User: The target is 7,8-dihydroneopterin aldolase from Alloprevotella.

Target sequence: MIEIALHQLQFYAFHGCLPQERVVGGDYTVDVHLILPDATTAIEEDDLNGTVNYAGVYEVVREEMEKPSNLLEHVCGRINRRLLTTFPLISAVTLTLTKVNPPIGAACLGASVTITTKREEV

Starting nanobody, numbered sequentially along the chain: EVQLVESGGGLVQAGESLRLSCAASGSTIKKYNVGWYRQPPGKQREGVAAIYGDGGTAYAESVKGRFAISKANAKNTVYLQMNSLRPEDTAVYYCKVYRGIGQYWGQGTQVTVSS

Reply: Every structure and outcome here is a computed prediction, with no binding measurements behind it.

User: The first step is Y52M/A58W/I101K. In CDR2, Tyr52 touches target Phe14, Arg22 and Pro68 and hydrogen-bonds to the Arg22 backbone, while Ala58 also meets Arg22. In CDR3, Ile101 rests against target Gln10. What happens?

Reply: The variant scores far below the parent sequence, here the starting nanobody, and has no reliable pose. Methionine lacks tyrosine's ring and hydroxyl, which may matter, but the added bulk at 58 or charge at 101 could also be responsible.

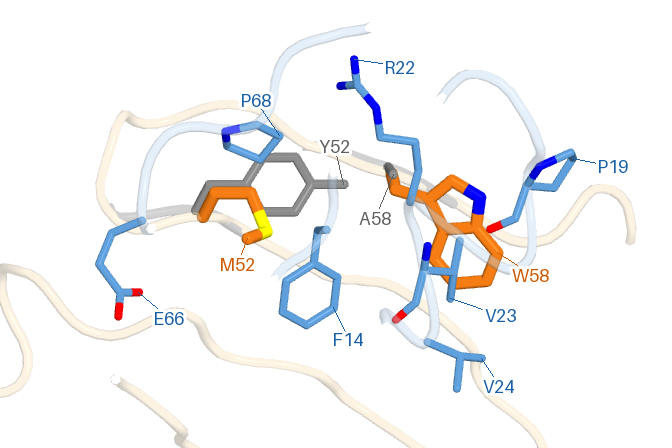
Y52M and A58W overlaid on the parent pose near target Phe14, Arg22 and Pro68, with old side chains gray, new ones orange and target residues blue. Only one of the repeated predictions is pictured each time, with dashes for its possible hydrogen bonds; a bond that most other predictions lack is treated as absent in the text.

User: What about D54L/Y98F? Asp54 in CDR2 grazes target Pro68, and Tyr98 in CDR3 lies against target Tyr12 and Phe14.

Reply: This pair scores below the parent sequence. Leu54 contacts target Lys67, and Phe98 keeps both aromatic partners. Removing a negative charge near that lysine may be the cost, though the two substitutions cannot be separated.

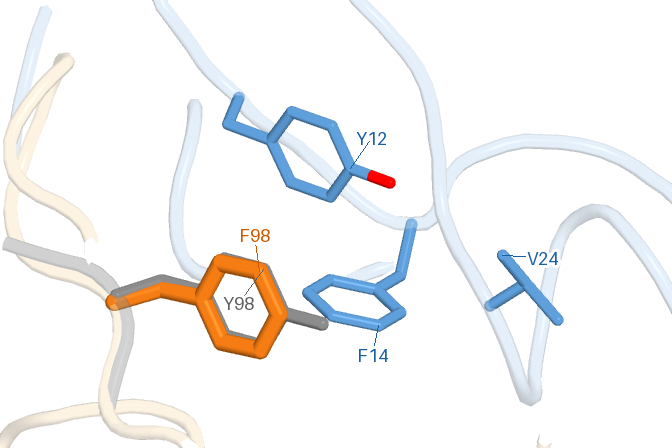
Y98F beside target Tyr12 and Phe14.

User: And Y98E alone, replacing the ring that touches target Tyr12 and Phe14?

Reply: It scores far below the parent sequence, and its placement becomes uncertain. This single substitution shows that position 98 matters. A carboxylate is costly to strip of water and probably makes a poor partner for two aromatic rings.

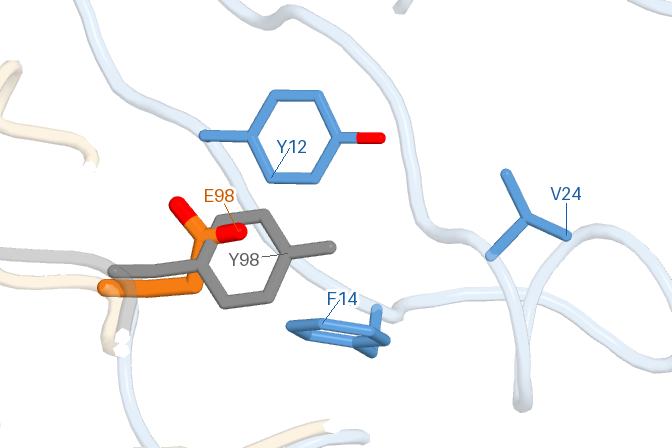
Y98E with target Tyr12, Phe14 and Val24.

User: Next is N33A/Y52M/D54N. Asn33 in CDR1 touches target Phe14, Tyr52 spans target Phe14, Arg22 and Pro68, and Asp54 brushes Pro68.

Reply: The result scores far below the parent sequence, with no dependable binding mode. Both variants carrying Met52 fare this way, which casts suspicion on losing the tyrosine without isolating it.

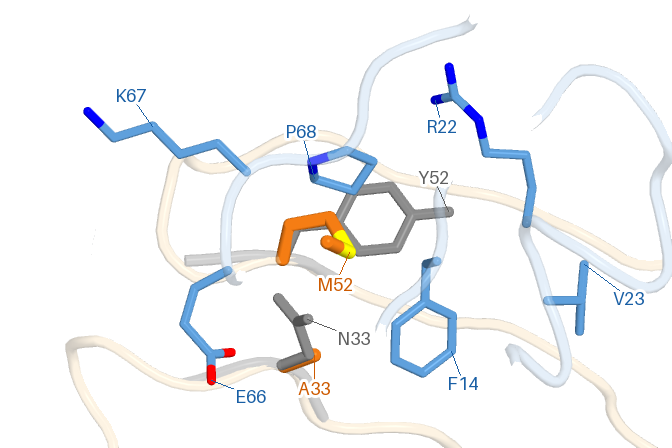
Y52M and N33A overlaid on the parent pose near target Phe14, Arg22 and Pro68.

User: How does K31G/Y52R/I101S fare? Lys31 in CDR1 skims target Glu66, Tyr52 has its ring contacts and hydrogen bond, and Ile101 meets target Gln10.

Reply: Far below the parent sequence is where it scores, again without a settled pose. Arg52 would bring positive charge near target Arg22, while glycine and serine remove side-chain surface. Any of these could contribute.

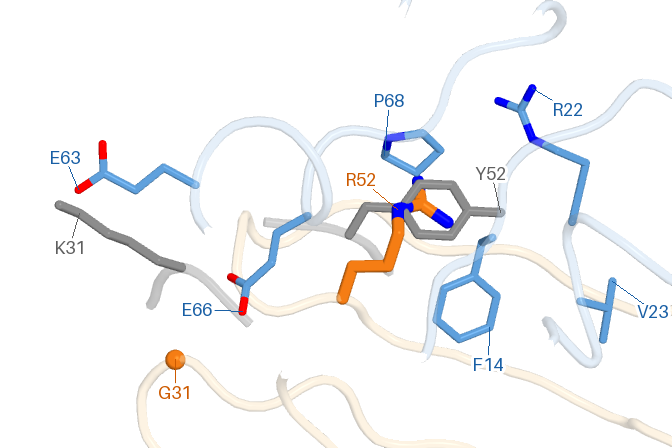
Y52R and K31G near target Phe14, Arg22, Glu63 and Glu66.

User: Y32S/N33T changes two CDR1 neighbors. Tyr32 lightly touches target Arg62 and Glu66, and Asn33 sits against target Phe14.

Reply: Together they score above the parent sequence, and both are carried forward. Ser32 makes no lasting target contact, Thr33 stays against Phe14, and Ile101 now also reaches target Phe11. Threonine's methyl group may suit the ring, or losing the bulky tyrosine may let the loops settle.

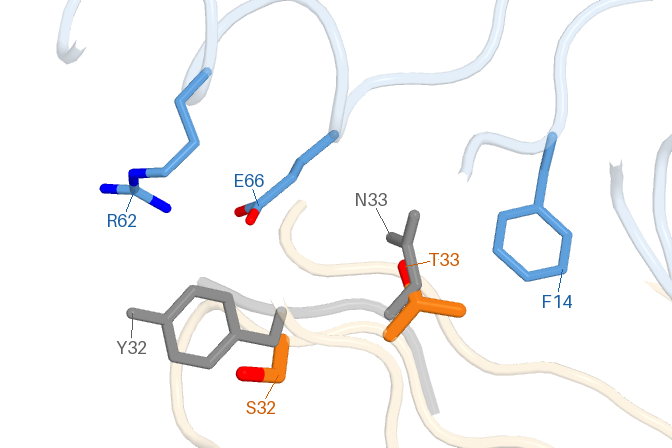
N33T and Y32S with target Phe14, Arg62 and Glu66.

User: From this new parent sequence, what does A58L/Y98L do? Ala58 touches target Arg22, and Tyr98 touches target Tyr12 and Phe14.

Reply: It scores far below the parent sequence and cannot be placed with confidence. Leucine is hydrophobic but offers no flat face to the target's rings. Crowding at position 58 is another possibility.

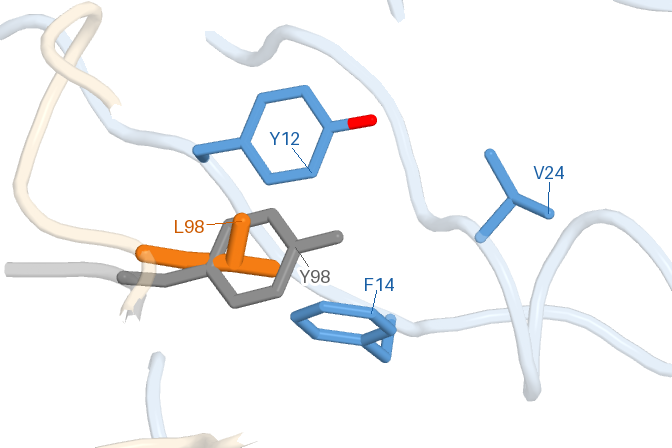
Y98L overlaid on the parent pose beside target Tyr12 and Phe14.

User: Consider A50I/Y98M/I101T. Ala50 in CDR2 contacts target Val23, Tyr98 the same aromatic pair, and Ile101 target Gln10 and Phe11.

Reply: The trio scores far below the parent sequence, with no trustworthy pose. Three nonpolar contact points change shape at once, so the loss cannot be assigned to any one.

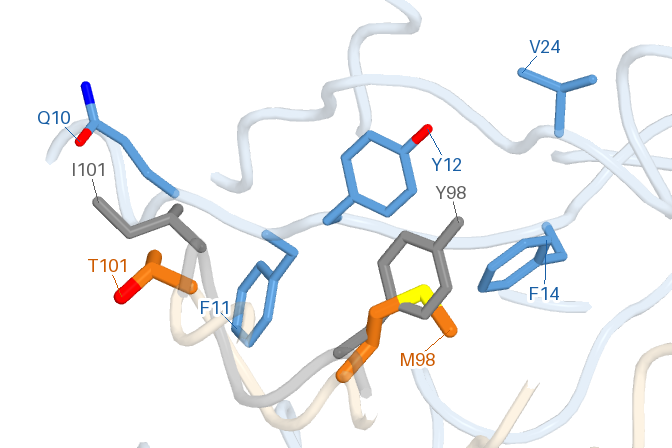
Y98M and I101T near target Gln10, Phe11, Tyr12 and Phe14.

User: What of D54K/I101V? In this parent sequence Asp54 lies against target Lys67, and Ile101 against target Gln10 and Phe11.

Reply: That scores below the parent sequence. Lys54 still meets Lys67, now pairing like charges, and the shorter Val101 keeps Gln10 but loses Phe11. Either repulsion or reduced reach could explain the drop.

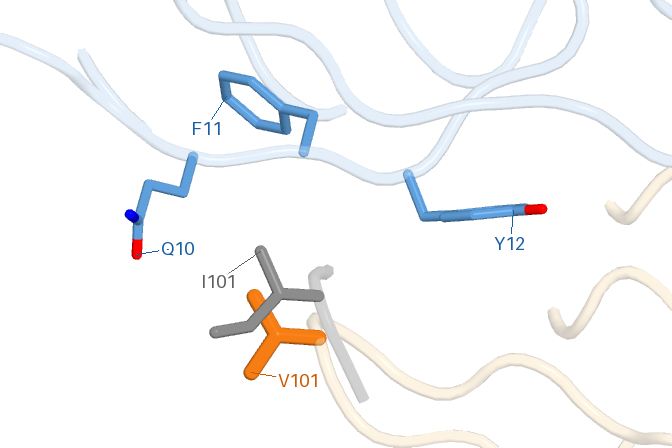
I101V beside target Gln10, Phe11 and Tyr12.

User: Y98L/I101R/G102Q is all in CDR3. Tyr98 and Ile101 together cover target Gln10, Phe11, Tyr12 and Phe14, while Gly102 has no regular partner.

Reply: This step scores far below the parent sequence and yields no credible pose. Removing a ring and putting a charge in place of isoleucine may disrupt the loop's fit, though the individual effects are unresolved.

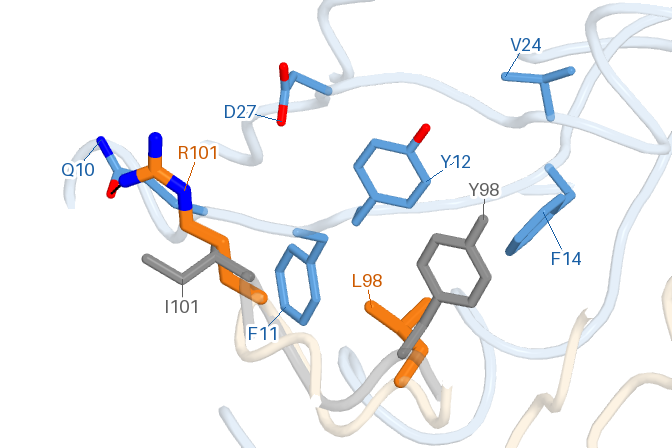
I101R and Y98L near target Gln10, Tyr12, Phe14 and Asp27.

User: How about A50Y/Y98V? Ala50 touches target Val23, and Tyr98 touches target Tyr12 and Phe14.

Reply: The pair scores below the parent sequence. Val98 keeps both partners, while Tyr50 contacts Phe14 and Val23 and hydrogen-bonds to the Val23 backbone. Lys31 gains target Glu63, and Gly53 forms a backbone hydrogen bond with target Glu66. However, Ala58 leaves target Arg22, and Arg99 nears the like-charged target Arg62. A ring at 98 is thus not essential for a pose, but the new contacts apparently do not offset the costs.

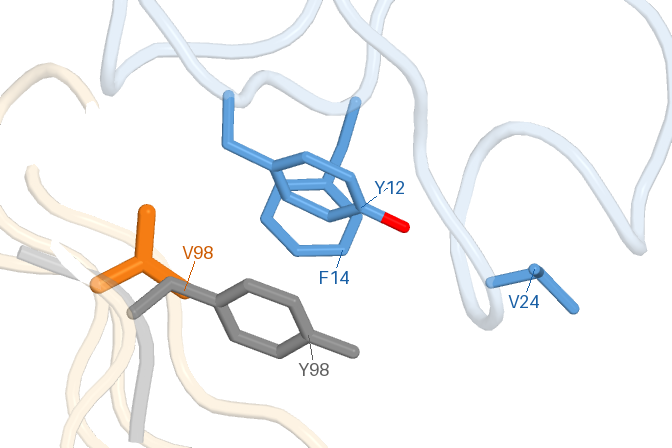
Y98V with target Tyr12, Phe14 and Val24.

User: Then comes G53H/A58E/I101F. Gly53 in CDR2 grazes target Glu66, Ala58 meets target Arg22, and Ile101 meets target Gln10 and Phe11.

Reply: It scores far below the parent sequence, and no clear pose emerges. Glutamate could in principle pair with Arg22, but all three side chains grow, and there may be too little room for them.

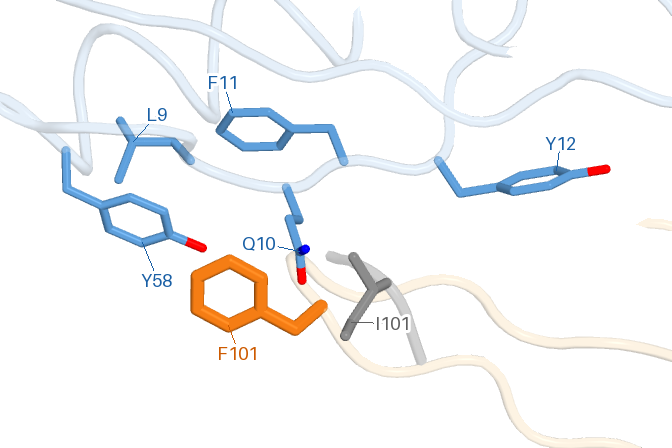
I101F near target Gln10, Phe11, Tyr12 and Tyr58.

User: And K31M/Y98R? Lys31 brushes target Glu63 and Glu66, and Tyr98 lies against target Tyr12 and Phe14.

Reply: This variant scores below the parent sequence. Met31 only skims Glu66, and Arg98 holds Tyr12 but loses Phe14. Ile101 also loses target Phe11, and the binder's Gln103 loses Tyr12. Arginine's flat end may partly stand in for a ring, while methionine gives up the charge that complements the glutamates.

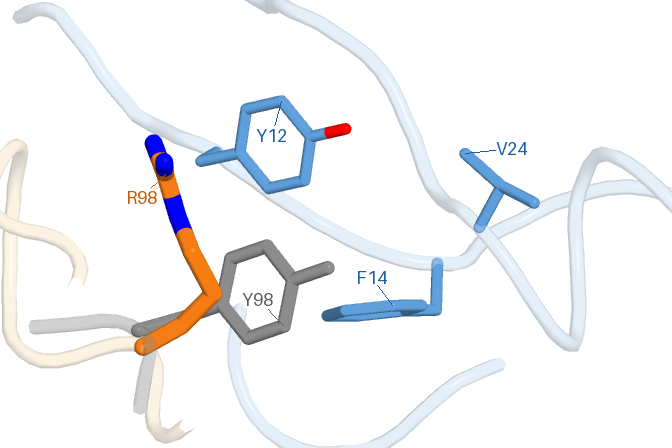
Y98R beside target Tyr12 and Phe14.

User: What does A50L do by itself? The alanine touches only target Val23.

Reply: It scores above the parent sequence and is kept. Leu50 reaches both Val23 and Phe14, probably filling hydrophobic space that alanine leaves empty. Elsewhere, Thr33 gains a backbone hydrogen bond to target Glu66, and Lys31 settles against target Glu63. The gain comes even though Lys31 nears the positive target Arg82 and Ala58 loses target Arg22.

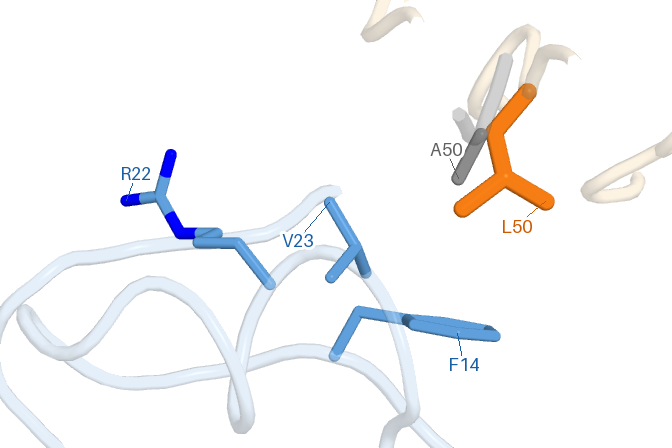
A50L with target Phe14, Arg22 and Val23.

User: With Leu50 in place, what about T28I/Y98F/G102Q? Thr28 in CDR1 and Gly102 make no consistent target contact, while Tyr98 touches target Tyr12 and Phe14.

Reply: The combination scores above the parent sequence, so all three are carried forward. Phe98 keeps both partners, and Ile28 and Gln102 have no stable contact. Lys31 gains a backbone hydrogen bond to target Arg62, while Gln103 loses Tyr12. These contacts do not clearly explain the gain. Y98F also appears in an earlier, lower-scoring pair, so the hydroxyl looks dispensable but its removal cannot take the credit.

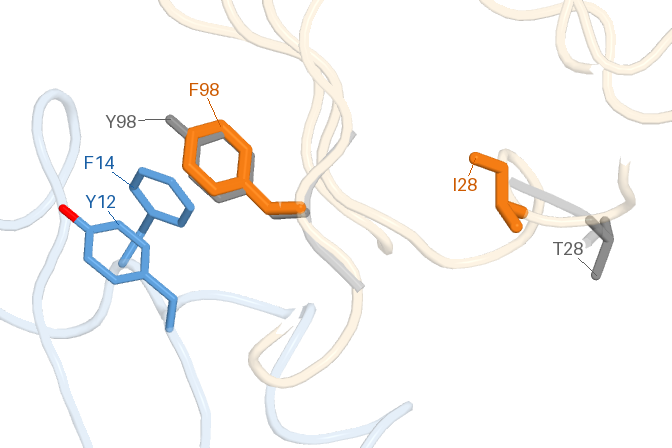
Y98F and T28I, with target Tyr12 and Phe14.

User: What about Y52L alone? Tyr52 now contacts target Phe14 and Pro68 and still hydrogen-bonds to the target Arg22 backbone.

Reply: Leucine scores far below the parent sequence and leaves the pose undetermined. This isolates position 52. Tyrosine probably suits it by combining a broad ring with a hydrogen-bonding tip, although no variant separates those roles.

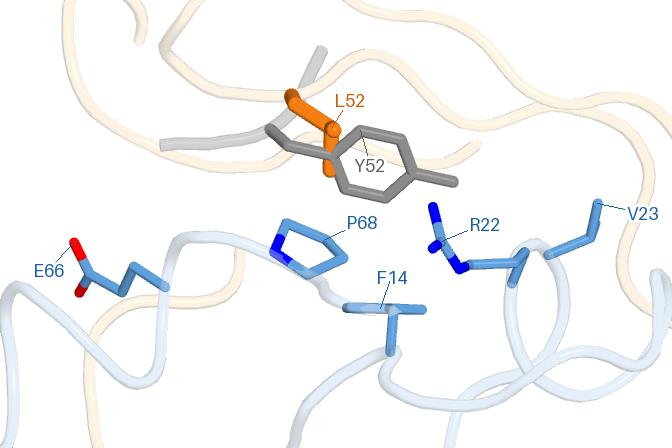
Y52L near target Phe14, Arg22 and Pro68.

User: How does L50F/I101T do? Leu50 touches target Phe14 and Val23, and Ile101 touches target Gln10 and Phe11.

Reply: It scores far below the parent sequence, despite retaining a pose. Phe50 keeps both partners. Thr101 keeps its own, adds target Leu9 and makes a backbone hydrogen bond to target Tyr58, while Tyr52 and Ala58 regain side-chain contact with target Arg22. But Gly100 loses a backbone hydrogen bond with target Tyr12, suggesting that CDR3 slips along that strand.

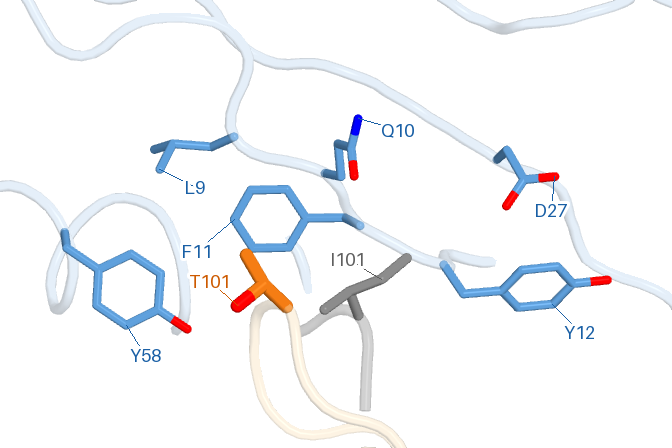
I101T among target Leu9, Gln10, Phe11 and Tyr58.

User: And L50F alone, replacing the leucine against target Phe14 and Val23?

Reply: This scores below the parent sequence, though by less than the pair. Phe50 has the same partners, and Tyr52 regains contact with target Arg22. The rigid ring probably fits less well than leucine. The comparison also points to I101T for the previous step's extra loss and broken backbone bond.

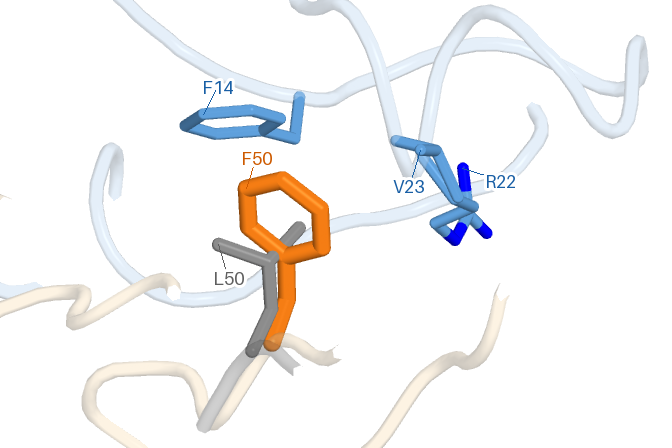
L50F with target Phe14, Arg22 and Val23.

User: Which design is best overall, and what does this target want?

Reply: The best carries T28I/Y32S/N33T/A50L/Y98F/G102Q. It scores far above the starting nanobody and has a confidently predicted interface.

Final sequence: EVQLVESGGGLVQAGESLRLSCAASGSIIKKSTVGWYRQPPGKQREGVALIYGDGGTAYAESVKGRFAISKANAKNTVYLQMNSLRPEDTAVYYCKVFRGIQQYWGQGTQVTVSS

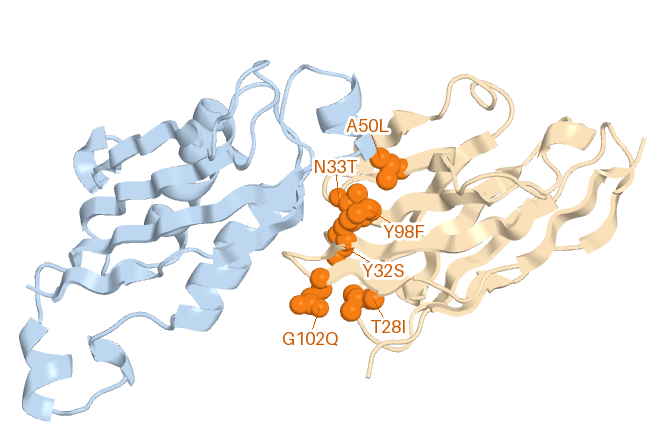
The final complex, with the target pale blue, the binder pale orange and side chains that differ from the start as orange spheres.

The predictions favor surrounding target Phe14 with the binder's Thr33, Leu50, Tyr52 and Phe98. Position 52 wants tyrosine, which also touches target Pro68 and bonds to the target Arg22 backbone. Position 50 suits a medium hydrophobic side chain reaching target Val23, with leucine ahead of alanine and phenylalanine. Position 98 does best with an aromatic ring against target Tyr12 and Phe14.

Along the target strand, the predictions favor Ile101 against Gln10 and Phe11, with Gly100 bonded backbone to backbone with Tyr12. On the helix, Lys31 forms a salt bridge with target Glu63, while Thr33, Gly53 and Gly100 hydrogen-bond to target Glu66. Asp54 sits against target Lys67, although its value is never tested alone.

The clearest things to avoid are replacing Tyr52, putting glutamate at 98 and, at least alongside Phe50, putting threonine at 101. Extra contacts alone do not ensure a better predicted fit.